Researcher: Which surface does this nanobody cover on its target, a bacterial SRPBCC family protein? Numbering runs sequentially along each chain, not by an antibody scheme.

The target: MAYIRESTHIDVTPAAAWDALRDWGALHTRLAAGFVTDTALDQGDRVVTFCDGSVVRERLVSCDEDAQRLAWSIVDGPYMHHHASAQVSDDGHGATVFVWIADVLPGTLAERTAQMMRLGIEAVRRTLDTADRVVDTR

The starting nanobody: EVQLVESGGGLVQPGGSLRLSCAASGYTSSGQVAGWYRQAPGKGREFVAAIDGDGDTDYADSVKGRFTISRDNSKNTVYLQMNSLRAEDTAVYYCAAAKPGSFLIFYWGQGTQVTVSS

Backbone model:
């Protein structure tokens, strides 16, 4: 069993970050643009295409509005077990701490999974910071 | 064209041993995660064993202590030594190896049959 934790600070409110995180089918536009290039809903699962062409099926486990926590599993591919969650909270100043945790088997996939998650969480930070900005396009 | 070719399957009595080989061609598999999966009739494909680029290994609980994965980078080949075979080990065994530079794209072999029968 390998435990992976990544976190980042995002300069938006936790409510705004949660609204994007909870939007299950909008991963490639609202949460992790560029890292995820497509999201297609299929009977409650999301089929997620990453920027490198990787495709996985993700199954929703829970969406906890009070905790602002989303949990899911990759249910195909090379994992024997995959469980992940993302949770947003107040950083103490009205902006957001975004925490992404994964528990995976086999442990030989842990480094690759952590590298993916580091790229993914940076894309989340960029996407959410960009989404709240008013772009002056004169 | 990238290919993974499994060999070494066959019919064996309970308690016997087999050694599977997975020869890669069309790319260098050293440094990449590689592994063995199996699928019994009527069941989904299940993880058996994996070896990463640093040589660290993982095993499914059902095979720990009986199976050993190893790698010979000079031959671009991954092995699975299967000892103390049981009827429940009967399955088609598939080799898988990570595509270099990808997150989760794996190449898969066509499989080799292992049958454990008294």
């Amino acid at each position: 069993m390998a435990y992976i934790r990544e976190s980042t600070h995002i300069d938006v409110t936790p409510a705004a970050a949660w609204d994007a995180l909870r939007d299950w089918g909008a991963l490639h536009t609202r949460l992790a643009a560029g890292f995820v290039t497509d999201t297609a809903l299929d009977q409650g699962d999301r089929v997620v295409t990453f920027c490198d062409g990787s495709v996985v099926r993700e199954r929703l486990v829970s969406c906890d509005e009070d905790a602002q926590r989303l949990a899911w599993s990759i249910v195909d591919g090379p994992y024997m077990h995959h469980h992940a969650s993302a949770q947003v909270s107040d950083d103490g100043h009205g902006a957001t701490v975004f925490v992404w945790i994964a528990d995976v088997l086999p442990g030989t996939l842990a480094e690759r999974t952590a590298q993916m998650m580091r790229l993914g969480i940076e894309a989340v930070r960029r996407t959410l910071d960009t989404a709240d900005r008013v772009v002056d396009t004169r | 064209e990238v290919q993974l070719v499994e060999s070494g399957g066959g019919l064996v009595q309970p308690g016997g041993s087999l050694r599977l080989s997975c020869a890669a061609s069309g790319y260098t598999s050293s440094g990449q995660v590689a592994g063995w999966y199996r699928q019994a009739p009527g069941k989904g494909r299940e993880f058996v064993a994996a070896i990463d680029g640093d040589g660290d290994t993982d095993y499914a609980d059902s095979v720990k202590g009986r199976f050993t994965i190893s790698r010979d980078n000079s031959k671009n080949t991954v092995y699975l030594q299967m000892n103390s075979l049981r009827a429940e080990d009967t399955a088609v065994y598939y080799c898988a190896a990570a595509k270099p530079g990808s997150f989760l794209i794996f190449y898969w072999g066509q499989g080799t049959q292992v049958t454990v029968s008294s």

Modeller: It covers the target's loops around Asp52, Pro78 and Pro106, neighbouring strands, and a helical stretch from Gly107 to Leu119. Every structure and binding effect here is computed, not measured.

Researcher: Summarise what F103Y means for binding.

Modeller: Reduced binding is predicted. The binder's Phe103, in CDR3, nestles against the target's Phe35, Phe50, Cys51, Asp52, Met116 and Leu119. Tyrosine keeps those contacts, so they don't explain the loss, but its hydroxyl may be costly to bury in a mostly nonpolar pocket.

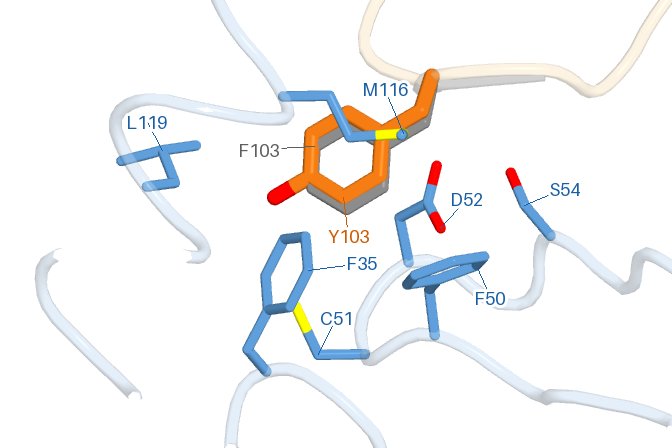
F103Y beside the target's Phe35, Phe50, Met116 and Leu119, with the old side chain gray, the new one orange and target residues blue. These views use one predicted model apiece and draw its polar contacts as dashes; the description keeps to bonds found in a majority of the models.

Researcher: Tighter or looser after Q32Y+V33W+A98L?

Modeller: Tighter, by prediction, so this becomes the template, the design that further swaps build on. In CDR1, Val33 touched only the target's Leu109, whereas Trp33 also reaches Pro78 and Thr108, hydrogen-bonding to the latter. In CDR3, Leu98 rests against the target's Arg112, which alanine only grazed. The binder's Tyr32 gives up glutamine's hydrogen bond to Arg112 and finds no steady partner. This variant alone can't apportion the credit.

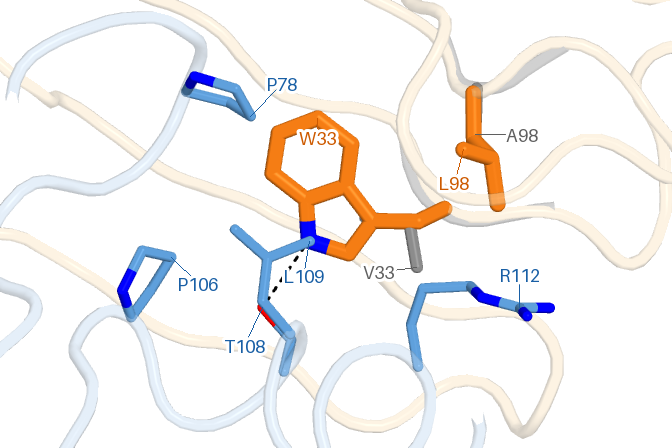
V33W and A98L with the target's Pro78, Thr108, Leu109 and Arg112.

Researcher: Would D58L outcompete the template?

Modeller: No, it is predicted to lose by a wide margin. The binder's Asp58, in CDR2, hydrogen-bonds to the target's Thr108 side chain and the backbone of Gly107 and Thr108. Those residues begin a helix, where exposed backbone NH groups typically welcome a carboxylate. Leucine occupies the spot but can make none of these bonds, and a new one from the binder's Arg45 to the target's Gly77 backbone apparently can't compensate.

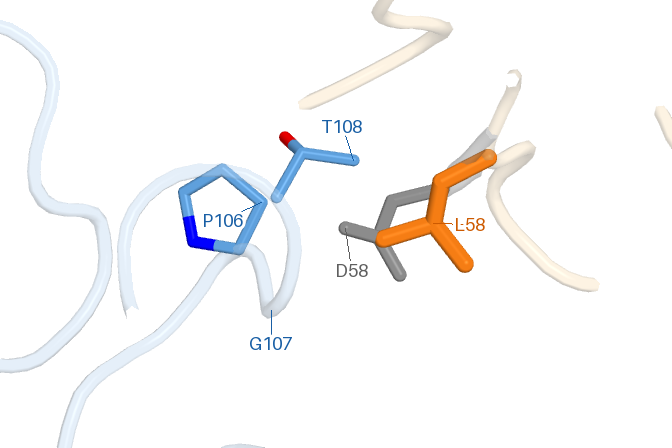
D58L with the target's Pro106, Gly107 and Thr108.

Researcher: What's the likely effect of I105L?

Modeller: Likely a loss in binding. The binder's Ile105, in CDR3, lies against the target's Gly53 and Ser54, and leucine keeps only Ser54. The binder's Trp33 and Phe106 also lose touch with the target's Pro78 and Leu109, respectively. Isoleucine's branching near the backbone may suit this strand better.

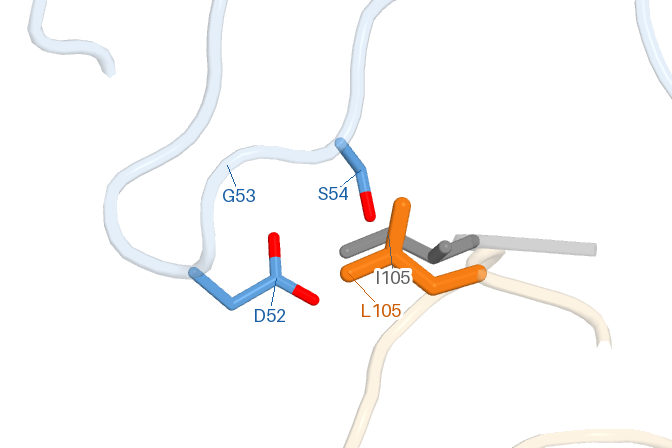
I105L with the target's Asp52, Gly53 and Ser54.

Researcher: Does L98T improve binding, or is it a liability?

Modeller: It's a predicted liability. Threonine still touches the target's Arg112 and even adds a hydrogen bond to it, while the binder's Asp58 loses contact with the target's Gly107. Leucine's larger nonpolar surface may be worth more than that bond.

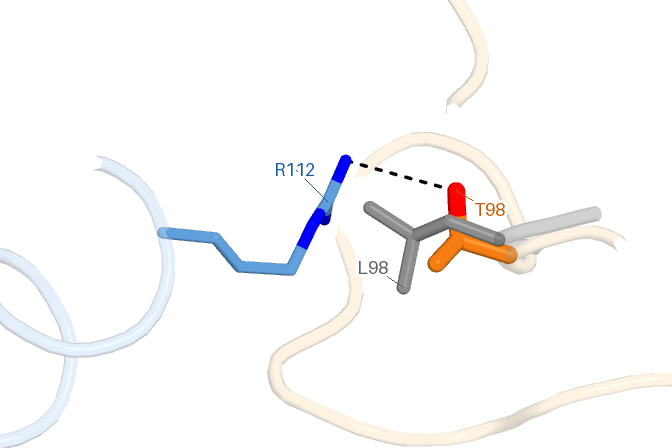
L98T with the target's Arg112.

Researcher: Sum up the consequence of W33V.

Modeller: Reduced binding, as modelled. Valine only brushes the target's Thr108 and Leu109, giving up Pro78 and the hydrogen bond to Thr108. This reversal isolates the binder's Trp33 as a contributor, probably because its broad ring both spans those residues and donates a hydrogen bond.

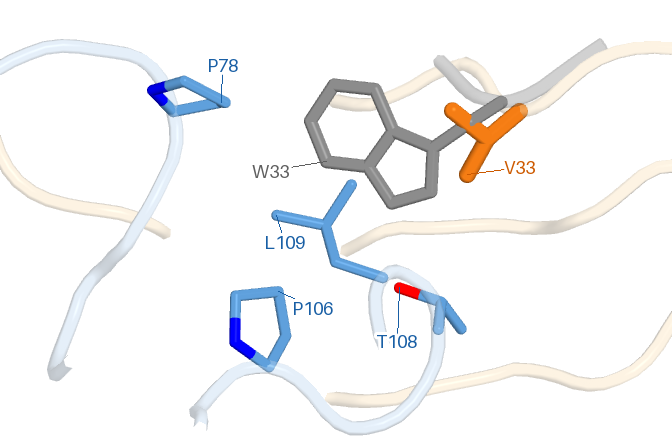
W33V with the target's Pro78, Thr108 and Leu109.

Researcher: Is binding tighter or looser with L104W?

Modeller: Looser, the prediction says. The binder's Leu104, in CDR3, touches the target's Tyr79 and Met116 and bonds to Ser54 through its backbone. Tryptophan keeps all that and adds packing against the target's Phe50, Ser54 and Val56. However, the binder's Trp33 and Phe106 slip off the target's Pro78 and Leu109, so the bulk may disturb the fit elsewhere.

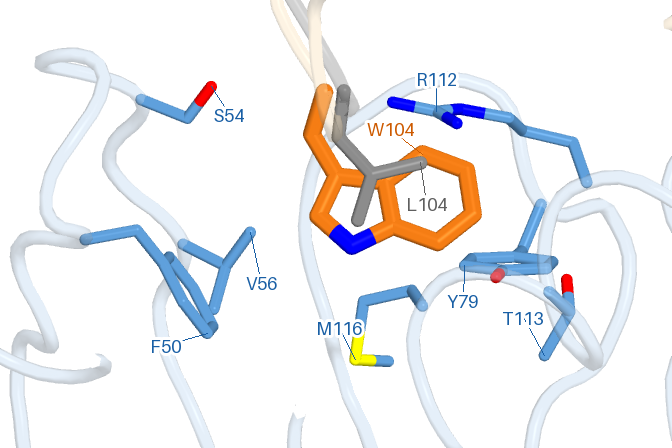
L104W with the target's Phe50, Ser54, Val56, Tyr79 and Met116.

Researcher: Would D52H+D56N+S102Y beat the template?

Modeller: No, it would be expected to lose. In CDR2, the binder's His52 touches the target's Thr108 as aspartate did, and position 56 still only skims it. In CDR3, Tyr102 meets the target's Asp52 and bonds through its backbone to Arg112, both of which serine barely reached. The target's Pro78 gains the binder's Leu104 but loses Trp33, and the binder's Phe106 leaves the target's Leu109. No single swap can be blamed.

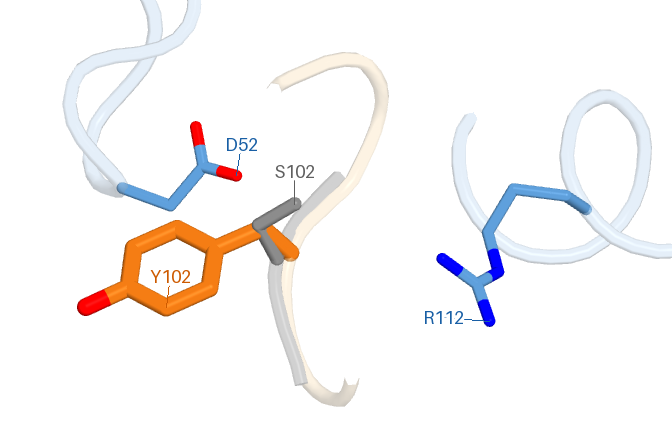
S102Y with the target's Asp52 and Arg112.

Researcher: What should F106I do?

Modeller: Likely a gain in binding, making it the new template. The binder's Phe106, in CDR3, touched the target's Pro78 and Leu109. Isoleucine keeps only Pro78, but the binder's Leu104 now reaches that proline too. The smaller side chain may let the loop settle more comfortably.

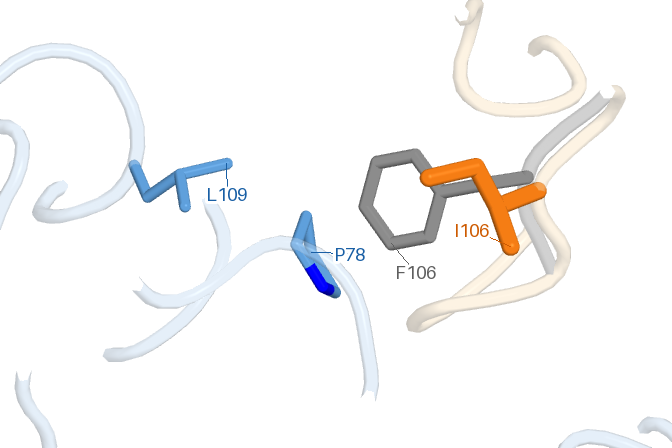
F106I with the target's Pro78 and Leu109.

Researcher: Is L98Y an improvement or a liability?

Modeller: A large liability, by prediction. The binder's Leu98 now sits between the target's Pro78 and Arg112. Tyrosine touches both and adds Leu109, but the binder's Trp33 and Leu104 both lose Pro78. The ring plausibly crowds its neighbours.

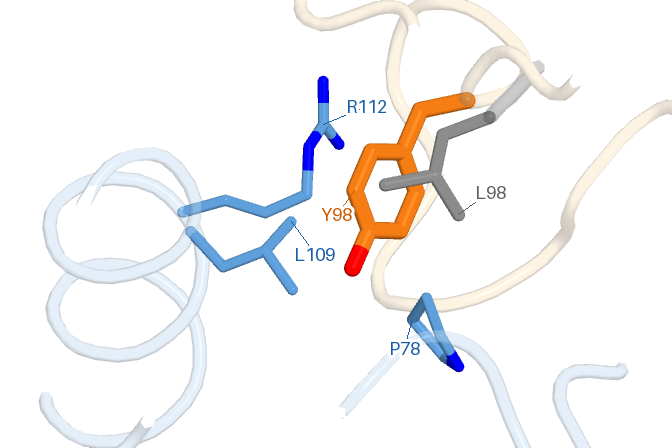
L98Y with the target's Pro78, Leu109 and Arg112.

Researcher: Summarise the effect of K99E.

Modeller: Enhanced binding is predicted, and the template takes this swap. The binder's position 99, in CDR3, hardly reaches the target's Arg112 with either residue, so contacts don't explain it. Replacing a positive charge with a negative one near that arginine may help at a distance.

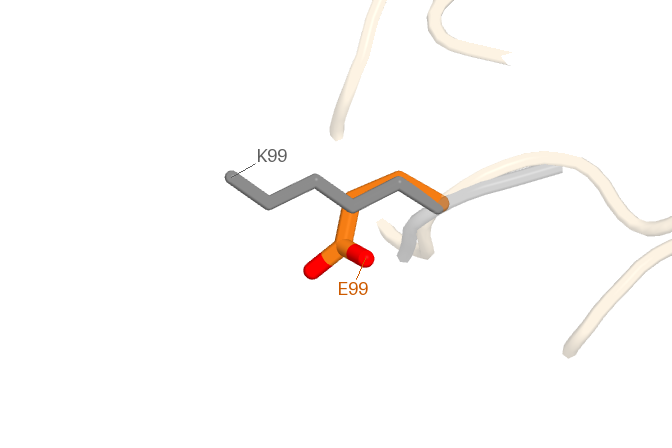
K99E, with no target residue near enough to be drawn.

Researcher: Tighter or looser after E99D?

Modeller: Predicted to be looser. Aspartate gains a backbone hydrogen bond to the target's Arg112, while the binder's Ile105 trades the target's Asp52 for Gly53. Since the charge is unchanged, charge can't be the whole story here. Glutamate's length or backbone preferences may suit the loop better.

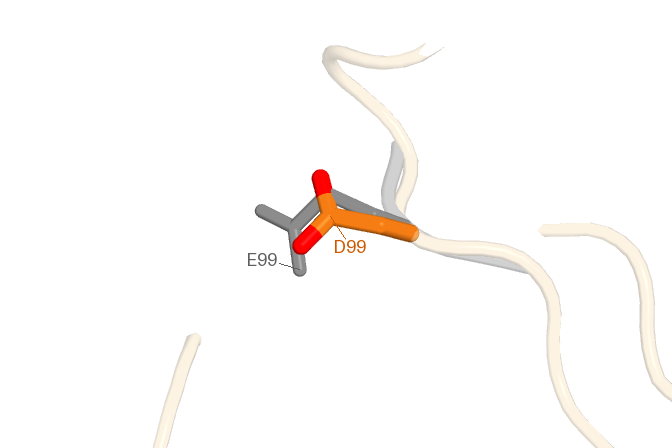
E99D, shown without target residues because none is close enough.

Researcher: Could T57S+D58R+L104V outcompete the template?

Modeller: No, it is predicted to lose badly, and its placement is too uncertain to read new contacts. In the template, the binder's Thr57 grazes the target's Thr108, Asp58 bonds to the start of that helix, and Leu104 touches the target's Pro78, Tyr79 and Met116. Arginine is a chemically poor substitute for the carboxylate, but the three swaps can't be separated.

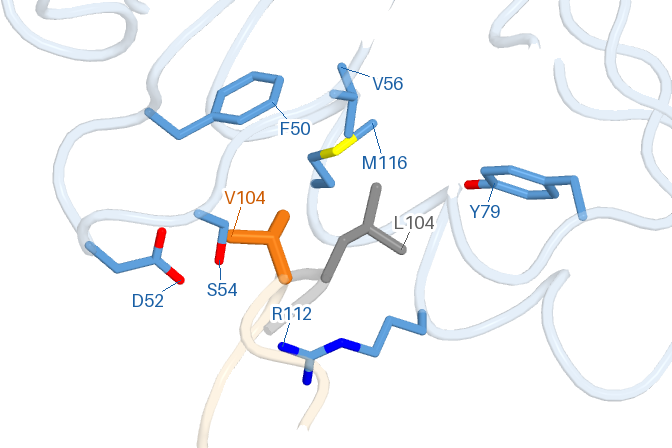
L104V with the target's Ser54, Tyr79 and Met116.

Researcher: What's the likely effect of Y32R+W33I+D56N?

Modeller: Likely a large loss in binding. The binder's position 32 still has no steady partner, and 56 stays marginal. Ile33 holds only the target's Leu109, losing Pro78 and Thr108. The binder's Phe103 also drops a backbone bond to the target's Arg112, while Ile106 picks up the target's Gly77. Losing tryptophan probably contributes, given W33V, though the other swaps may too.

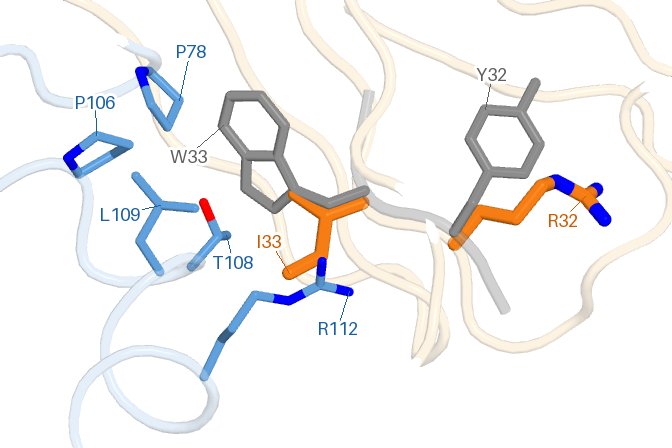
W33I and Y32R with the target's Pro78, Thr108, Leu109 and Arg112.

Researcher: Does D58E help or hurt?

Modeller: It hurts predicted binding. Glutamate keeps the hydrogen bonds to the target's Gly107 and Thr108, but the binder's Leu98 loses the target's Pro78, and Phe103 loses its backbone bond to the target's Arg112. Accommodating the extra methylene may nudge the binder out of position.

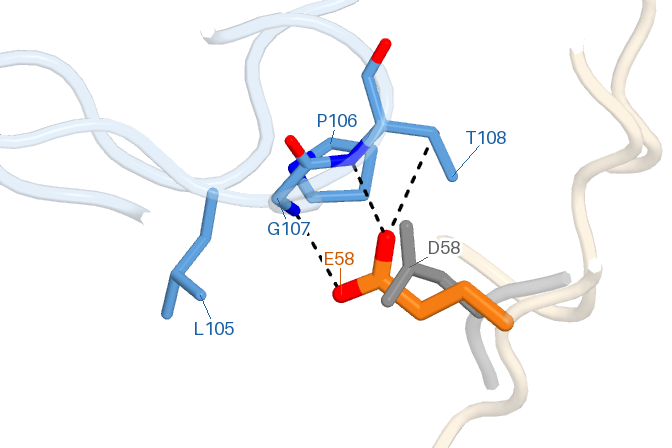
D58E with the target's Pro106, Gly107 and Thr108.

Researcher: Sum up D58E+L98F+F103L.

Modeller: Reduced binding is expected. The binder's Glu58 again keeps its bonds, and Phe98 adds the target's Leu109. Leu103 leaves phenylalanine's pocket to lie against the target's Arg112, Gln115 and Met116. The binder's Ser102 gains a hydrogen bond to the target's Asp52, but Leu104 loses its bond to the target's Ser54 and trades Pro78 for Phe50. Vacating the pocket looks costly, though D58E is unfavorable even alone, so the blame is uncertain.

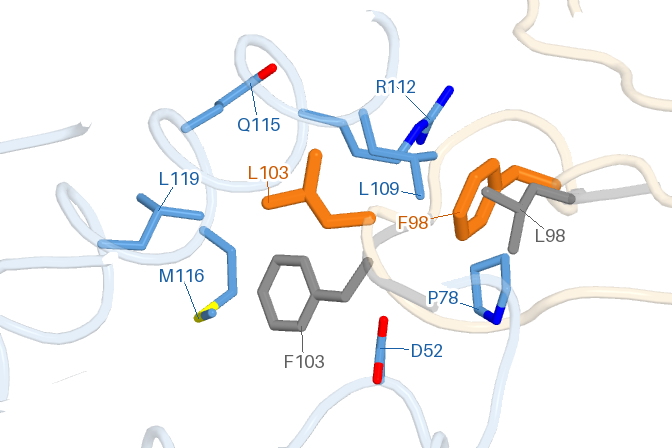
F103L and L98F with the target's Pro78, Leu109, Arg112, Gln115 and Met116.

Researcher: Which design is best overall?

Modeller: The one carrying Q32Y+V33W+A98L+K99E+F106I. It is predicted to bind far better than the start, with a confidently modelled interface.

Its sequence: EVQLVESGGGLVQPGGSLRLSCAASGYTSSGYWAGWYRQAPGKGREFVAAIDGDGDTDYADSVKGRFTISRDNSKNTVYLQMNSLRAEDTAVYYCAALEPGSFLIIYWGQGTQVTVSS

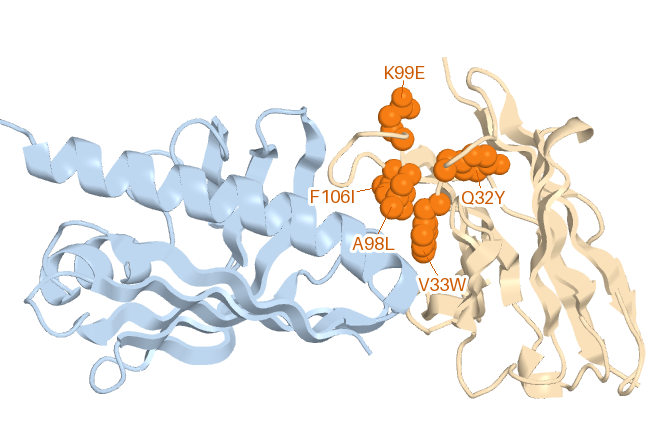
The whole final complex, with the target pale blue, the binder pale orange and side chains that differ from the start as orange spheres.

Researcher: So what does this target want from a binder?

Modeller: The predictions favor three anchors on the binder: Phe103 in the pocket by the target's Phe50 and Met116, a short carboxylate at 58 bonding to the target's Gly107 and Thr108, and Trp33 spanning the target's Pro78, Thr108 and Leu109. Around them, they favor medium aliphatic side chains on the binder, namely Leu98, Leu104, Ile105 and Ile106, with glutamate at 99. The binder's framework residues Tyr37 and Phe47, never swapped, meet the target's Pro78 and its Met80 and Pro106, respectively.

They argue against a hydroxyl at binder position 103, removing or lengthening the carboxylate at 58, shrinking 33, threonine at 98, and bulky rings at 98 or 104. An added contact often fails to improve predicted binding, particularly when neighbouring residues lose theirs.